Mutating a minibinder against UPF0102 protein DDW31_08605

The target is the bacterial UPF0102 protein DDW31_08605: MKRGEKGEEQAVNHLLEQGCRIAERNWRSGRKGEIDIIAYDGEVLVFVEVKTRSRGSLGGPLEAVTAAKRKQLTRLATDYLYRTGLYGRVDCRFDVVGIMSAPGGVKLEHIRDAFRG

The starting minibinder is: EELEKLLKEIDYENFDFEEDIEKLAEILAELMKRGISAEISENVKIIKLGDGTYMLRFVDKNGNETLFFISKDFNDNVDDLLELLRFFFEEFRR

In silico complex, binder last:
């Protein structure tokens, strides 16, 4: 059995290859929820949602980011910025990485600046 | 078919995954048989990674990336590669 999320690890490796620096993984703010990956792309702080999909699911992985999820991620990102003293001091964006696996291969899609808070 | 001929047939500025998927499968199969990488264009690359996995990288006009990772244990048969690539593409279109 694999240790941890293989999809999340694939997303991290992709971001590292893009030149990003990983600041946090699975950052949680109490009961508000969790941000999958927080990374720097140069001086831009990027909040990344990783969506994985098993065979048989309808629609693409990127279609699963609902309005409710976007609001949740915006609140979490704001919380992170306040707790780290970065609020109002850093440019931010939200990215989505979609991952679909099958025997023989994996598809990864990276949507930059996928939504605005 | 010779890899050089296949690479010359690609219009890299107008590469369209939907229209060129069969040609892509042929190129991938040949690269896997030879164990090498190829940069088809600035927006389309096929890279053999250090662990033997093949990574196909596509960048669209909006800068969004799509990556396909083909297991080193998958075969290099054109029809099988085409079926796998179509599976990933068709599933996403819906």
């Amino acid at each position: 059995m694999k240790r941890g999320e293989k999809g999340e690890e694939q997303a991290v490796n992709h971001l590292l290859e893009q030149g990003c620096r990983i600041a946090e993984r699975n950052w949680r703010s109490g009961r508000k929820g969790e941000i999958d990956i927080i990374a720097y792309d140069g001086e831009v702080l990027v909040f990344v949602e990783v969506k994985t999909r098993s065979r048989g699911s309808l629609g693409g992985p990127l279609e699963a980011v609902t309005a409710a999820k976007r609001k949740q991620l915006t609140r979490l990102a704001t919380d992170y910025l306040y707790r780290t003293g970065l609020y109002g001091r850093v440019d931010c964006r939200f990215d989505v990485v979609g991952i679909m696996s099958a025997p023989g291969g994996v598809k990864l899609e990276h949507i930059r600046d996928a939504f605005r808070g | 078919e010779e890899l050089e001929k296949l690479l010359k047939e690609i219009d890299y500025e107008n590469f369209d995954f939907e229209e060129d998927i069969e040609k892509l499968a042929e190129i991938l199969a040949e690269l896997m048989k030879r164990g090498i990488s190829a940069e088809i264009s600035e927006n389309v690359k096929i890279i053999k990674l250090g662990d033997g996995t093949y990574m196909l990288r596509f960048v669209d006009k909006n800068g969004n990336e799509t990556l396909f990772f083909i297991s080193k244990d998958f075969n290099d048969n054109v029809d099988d590669l085409l079926e796998l690539l179509r599976f990933f593409f068709e599933e996403f279109r819906r």

All structures and binding outcomes here are computed predictions, and none comes from an experiment.

1. The first mutant is E65L/L84H. On the binder's fourth strand, E65 hydrogen-bonds to target H14 and Q18 and pairs its backbone with target H110, while L84, on the third helix, rests against target G104. With these mutations, predicted binding is far down on the starting design, which remains the baseline. No reliable pose emerges. Losing the polar side chain at 65 or burying a histidine at 84 could each be responsible.

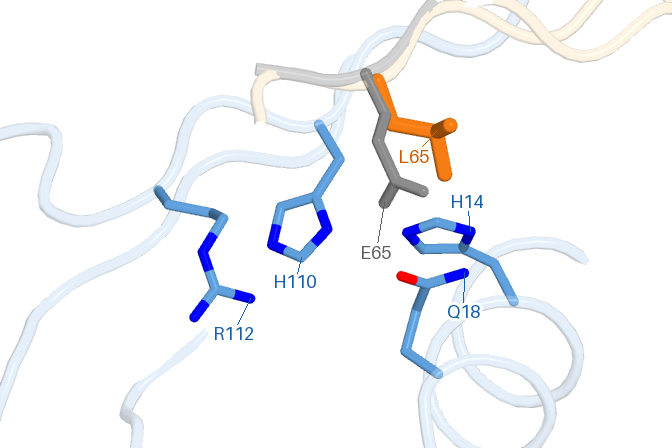
Binder mutation E65L with target H14, Q18, H110 and R112, showing the old side chain in gray, the new one in orange and target residues in blue. The close-ups each come from a single predicted structure, whose polar contacts are dashed; the discussion ignores those that don't recur across predictions.

2. Next is R57K/F88Y. Binder R57, on the third strand, only grazes target Q18, whereas F88, on the third helix, nestles among target M100, A102, G105, V106 and K107. Predicted affinity is compromised. K57 still grazes Q18, and Y88 keeps the same neighbors while hydrogen-bonding to the backbone of target G105 and V106. Those bonds may not repay the cost of burying a hydroxyl, though the mutations are not separated here.

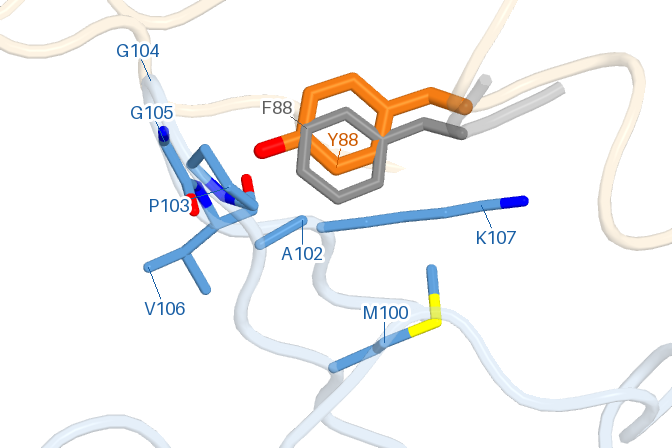
Binder mutation F88Y beside target M100 and the stretch from A102 to K107.

3. R57Y/F88I changes the same binder positions, the arginine skimming target Q18 and the ring lying across target M100, A102 and G105 to K107. This mutant is predicted to be looser than the baseline. It cannot be placed on the target with confidence, so its contacts are unknown. A branched isoleucine may be a poor substitute for a flat ring, but Y57 could contribute too.

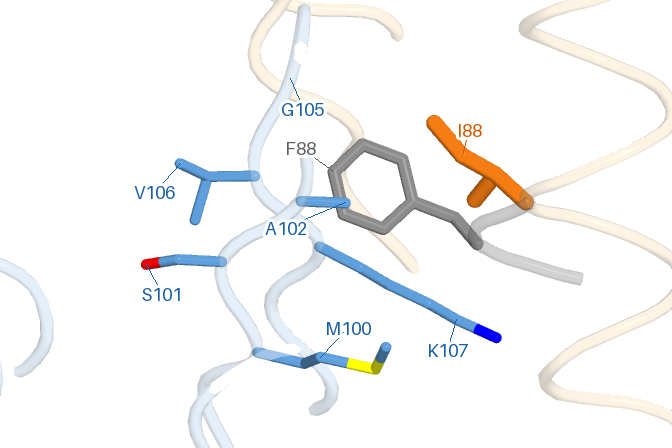
Binder mutation F88I with target M100 to A102 and G105 to K107.

4. F68Q replaces a ring on the binder's fourth strand that lies against target K107. Here the computed call is that binding is down. Q68 instead touches target A102 and hydrogen-bonds to the backbone of P103. Binder L84 and F87 also pick up P103, while S71 and L84 lose their packing with target G104. The ring's contact with the lysine probably helps keep the binder seated.

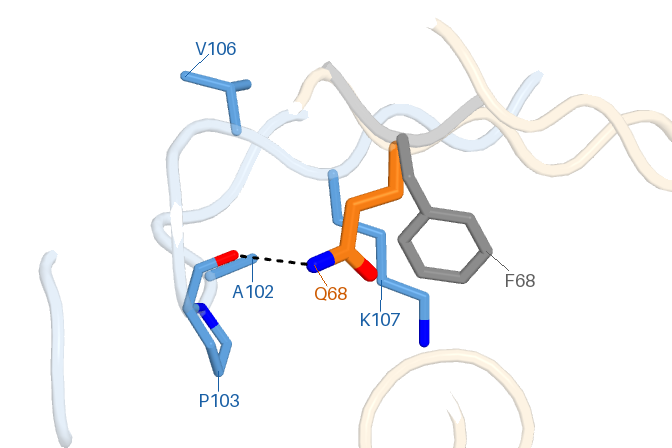
Binder mutation F68Q with target A102, P103, V106 and K107.

5. F87E/E91D alters the binder's third helix, where F87 contacts target A102 and E91 has no lasting partner. According to the prediction, the pair makes the binder better at holding the target, and it becomes the baseline. E87 forms a salt bridge with target R55. D91 touches target M100 and bridges to K107, although it sits near the like charge of target E109. Pairing acids with these basic residues plausibly explains the gain, which belongs to the two mutations jointly.

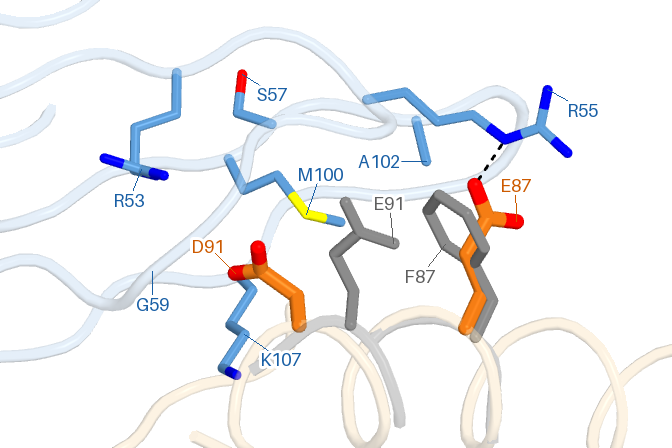
Binder mutations F87E and E91D with target residues including R55, M100, A102 and K107.

6. L67F enlarges a binder strand residue that lies against target H14 and L108 and pairs its backbone with L108. The mutant is predicted to underperform the baseline. F67 retains those contacts, but binder E65 loses its hydrogen bonds to target H14 and Q18, and binder D91 its bridge to target K107. The larger ring seems to fit only at the expense of other contacts.

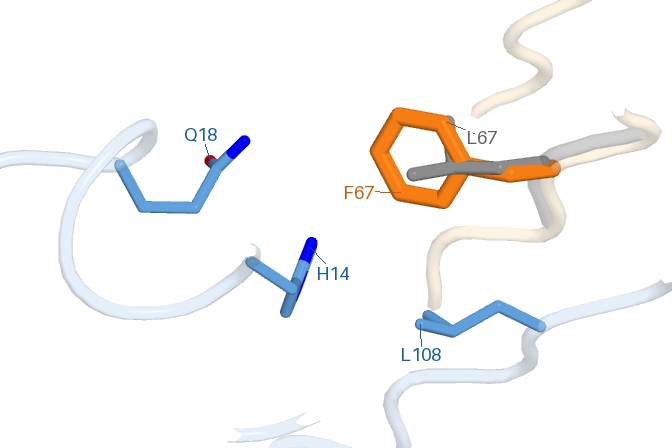
Binder mutation L67F with target H14, Q18 and L108.

7. In N64F/R94K, the binder gives up an asparagine that contacts target I111 and hydrogen-bonds to the R112 backbone, and a terminal arginine that brushes target G60 and E63. Predicted binding is down against the baseline. F64 keeps I111 but cannot make the hydrogen bond, and K94 has no steady partner. The side-chain bonds of binder E65 and the D91 salt bridge also disappear. Position 64 is the likelier cause, given how little R94 touches.

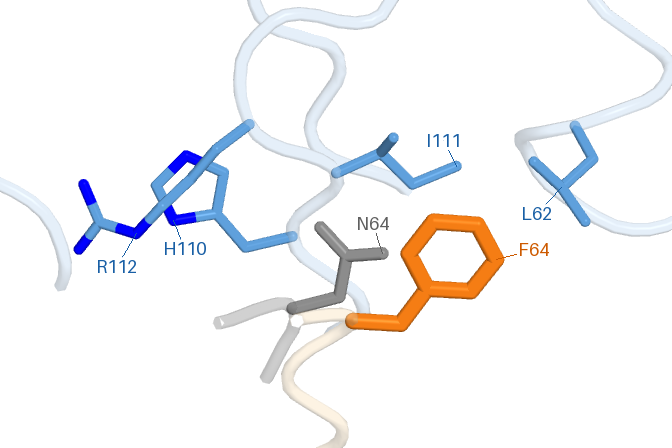
Binder mutation N64F with target L62, H110, I111 and R112.

8. F88Y now comes alone, adding a hydroxyl to the binder ring that covers target M100, A102 and G105 to K107. Modelled affinity is severely compromised, and there is no trustworthy pose. This time the tyrosine alone accounts for the loss, at least alongside E87 and D91. The site probably has little tolerance for extra length and polarity at the ring's tip.

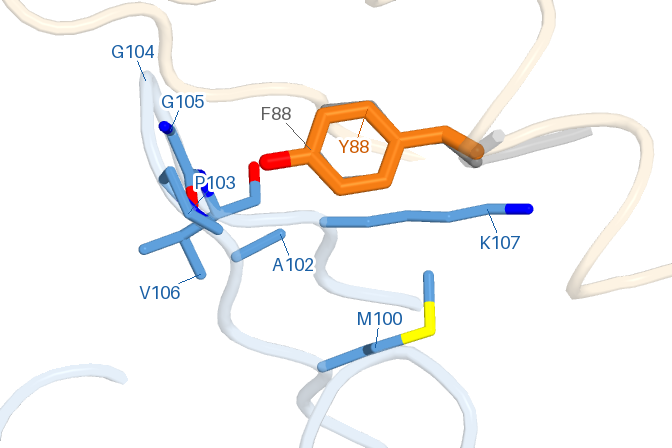
Binder mutation F88Y with target M100 and A102 to K107.

9. R94H swaps the binder's last residue, which makes only glancing contact with target G60 and E63. The mutant is expected to bind about on par with the baseline and is not kept. H94 just brushes target L58. One marginal contact replaces another, as might happen at a mobile chain end.

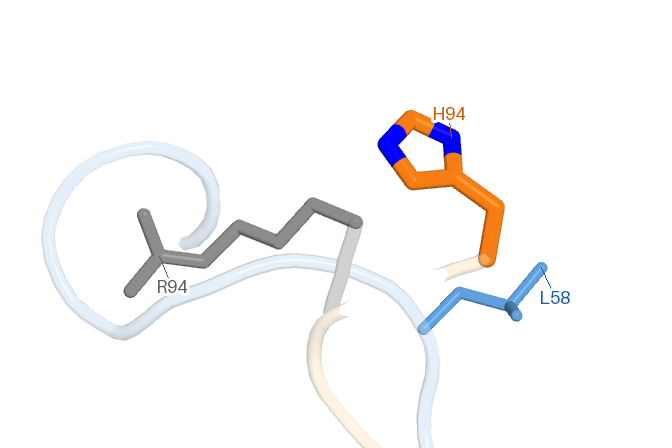
Binder mutation R94H near target L58, with the old binder laid onto the new pose.

10. F68W/F74T changes two binder rings, F68 against target K107 and the loop residue F74 against target G104. The call from the prediction is that binding is down. W68 stays on K107, but T74 scarcely reaches G104. Binder N75 gains a hydrogen bond to the G104 backbone, while binder L84 and F88 lose target G104 and A102 respectively. Thinner packing around this target loop is a plausible cause, although the tryptophan's bulk may also matter.

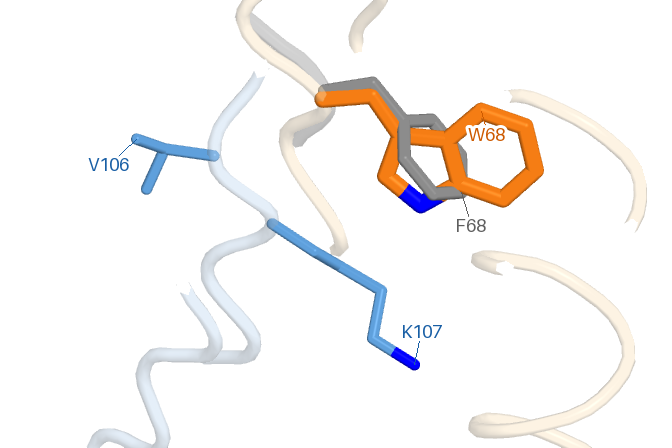
Binder mutation F68W with target V106 and K107.

11. F68L/R94M replaces the binder ring on target K107 and the arginine near target G60 and E63. By prediction, the binder is no better or worse at holding the target, so the baseline stands. L68 still lies against K107, and M94 finds no regular partner. Since leucine serves where glutamine did not, nonpolar character may matter more than aromaticity at 68. Binder D91 loses both its bridge to K107 and its closeness to target E109, changes that could offset each other.

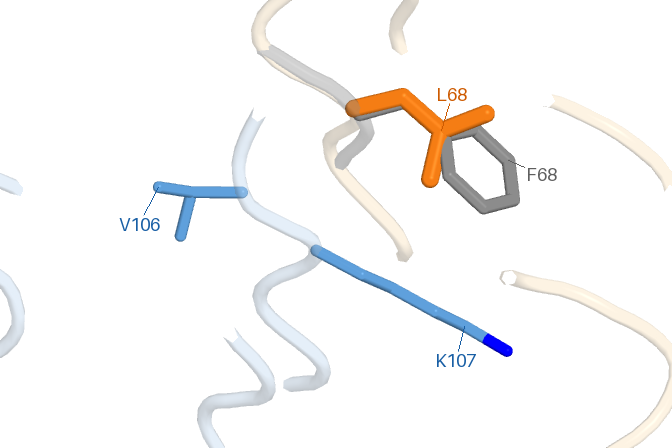
Binder mutation F68L with target V106 and K107.

12. In F69V/L84F, the affected binder residues are F69, which meets target V106 through both backbone and side chain, and L84, which sits on target G104. Against the baseline, this pair is computed to underperform. V69 keeps the backbone pairing but loses the packing, while F84 spreads over target G104 and G105. Binder E65 and D91 lose their links to target Q18 and K107. Valine may simply be too short, though F84 could share the blame.

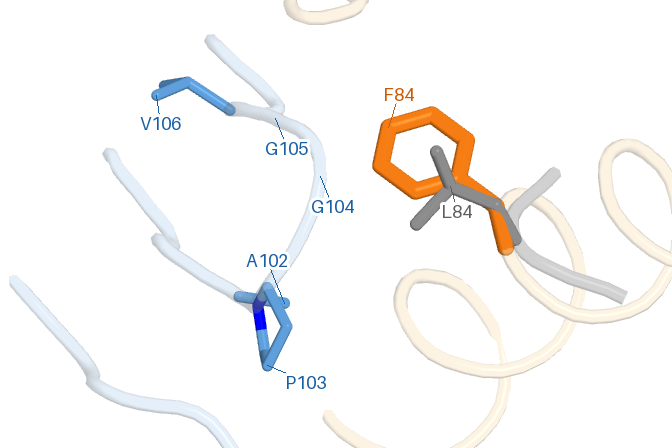
Binder mutation L84F beside target A102 to V106.

13. F69W puts a larger ring at the binder position that pairs with and leans on target V106. Modelled binding is down relative to the baseline. W69 holds V106 and also reaches target L108, but binder F92 comes off target K107. The added contact brings no net benefit, perhaps because accommodating the indole disturbs the helix packing.

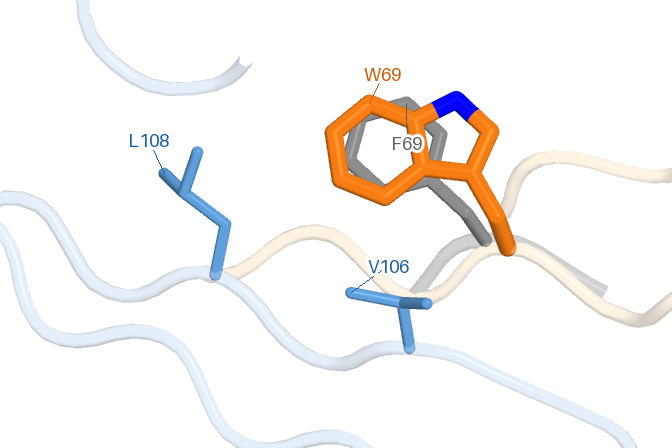
Binder mutation F69W with target V106 and L108.

14. E65Q removes the charge from the binder residue that hydrogen-bonds to target H14 and Q18 and pairs with the H110 backbone. Predicted affinity is improved, and Q65 joins the baseline. It keeps the bonds to Q18 and H110 but drops the one to H14, so the contacts alone do not explain the gain. A neutral amide may cost less to strip of water than a carboxylate.

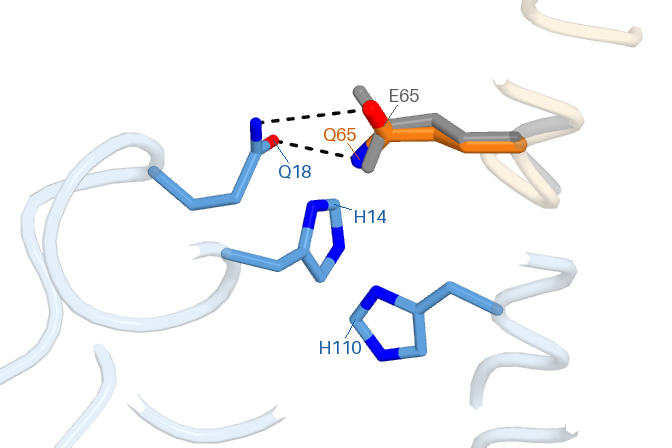
Binder mutation E65Q with target H14, Q18 and H110.

15. D11A trims a binder loop residue that has no consistent contact with the target. The prediction puts this mutant roughly level with the baseline, and it is not carried forward. A11 makes no steady contact either, which fits a position lying outside the interface.

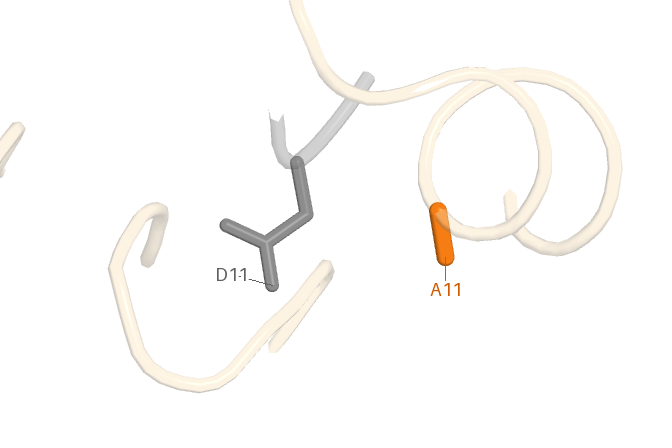
Binder mutation D11A, with the old binder laid onto the new pose and no target residue close enough to draw.

16. T66K/L67E introduces two charges into the binder's fourth strand. T66 lies against target K107 and E109, and L67 against target H14 and L108. The computed call is that binding is sharply down, with no dependable pose to inspect. Burying a carboxylate in the leucine's place is probably costly, and K66 might be repelled by target K107 despite the nearby E109.

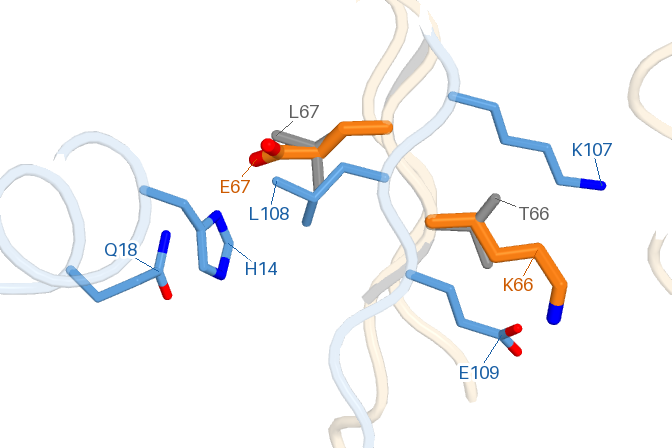
Binder mutations T66K and L67E with target H14, Q18 and K107 to E109.

17. R94Q returns to the binder's terminus, which in this baseline only skims target E63. According to the prediction, the binder holds the target about as well as before, and R94 stays. Q94 lightly touches target G56, S57 and L58. Together with the histidine and methionine mutants, this suggests that the terminal side chain contributes little.

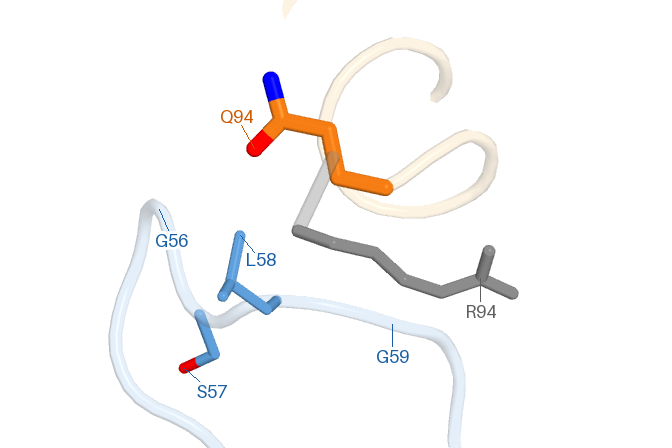
Binder mutation R94Q near target G56 to G59, with the old binder laid onto the new pose.

18. S71N/L84R changes two binder residues at target G104: S71 makes a backbone hydrogen bond to it from a loop, and L84 rests against it. The pair is predicted to outperform the baseline and replaces it. N71 keeps the backbone bond, packs against G104 and adds hydrogen bonds to the backbone of target P103 and G104, while R84 has no stable contact. The pose shifts, so that binder D91 takes over the salt bridge to target R55 from E87, and binder F88 leaves target M100 and gains G104. The asparagine's bonds are an attractive explanation, but neither mutation is tested alone.

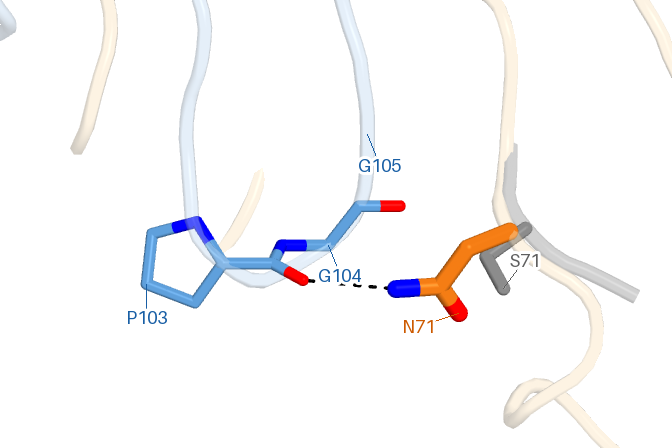
Binder mutation S71N with target P103, G104 and G105.

19. D11A is tried on this new baseline, where binder D11 still has no steady target contact. Predicted binding is far down, so the aspartate stays. A11 does not engage the target either, yet binder F88 moves from target G104 back to M100, A102 and K107, and binder D91 and F92 lose A102. Nothing local explains so large a loss. An indirect effect on the fold or pose is possible, and a mutation that is neutral in one background need not be so in another.

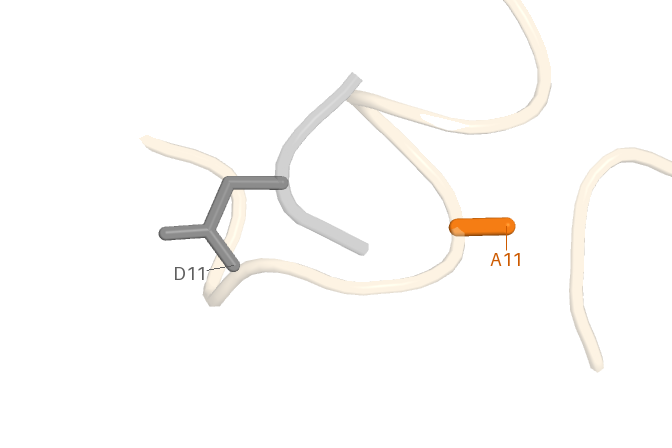
Binder mutation D11A, with no target residue in drawing range and the old binder laid onto the new pose.

The best design is mutant 18, which carries E65Q/S71N/L84R/F87E/E91D and is predicted to bind far better than the start, with a confidently modelled interface: EELEKLLKEIDYENFDFEEDIEKLAEILAELMKRGISAEISENVKIIKLGDGTYMLRFVDKNGNQTLFFINKDFNDNVDDLLERLREFFEDFRR

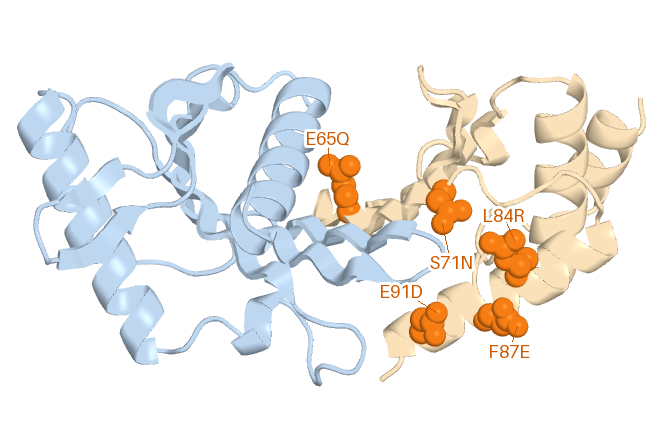
The final complex, with the target pale blue, the binder pale orange and side chains that differ from the start as orange spheres.

The predictions favor a binder whose fourth strand pairs with the target's strand, joining the backbones of binder 65, 67 and 69 to target H110, L108 and V106. At one end they favor amides, with binder N64 reaching the target R112 backbone and Q65 reaching target Q18. The middle suits nonpolar side chains of the appropriate size: leucine at 67 against target H14 and L108, phenylalanine or leucine at 68 joining T66 on target K107, and phenylalanine at 69 on target V106.

Around the target's P103 and G104 loop, the favored design offers hydrogen bonds from N71, which arrived with R84, and packing from F74 and F88. Binder F92 covers target M100, A102, V106 and K107. The acidic pair at binder 87 and 91 is also favored, with D91 ultimately bridging to target R55.

On the binder, the predictions argue against tyrosine at 88, phenylalanine at 67, tryptophan at 69, glutamine at 68 and the charged pair K66/E67. Position 94 tolerates several side chains, whereas D11 is best retained in the final design even though it makes no steady contact with the target.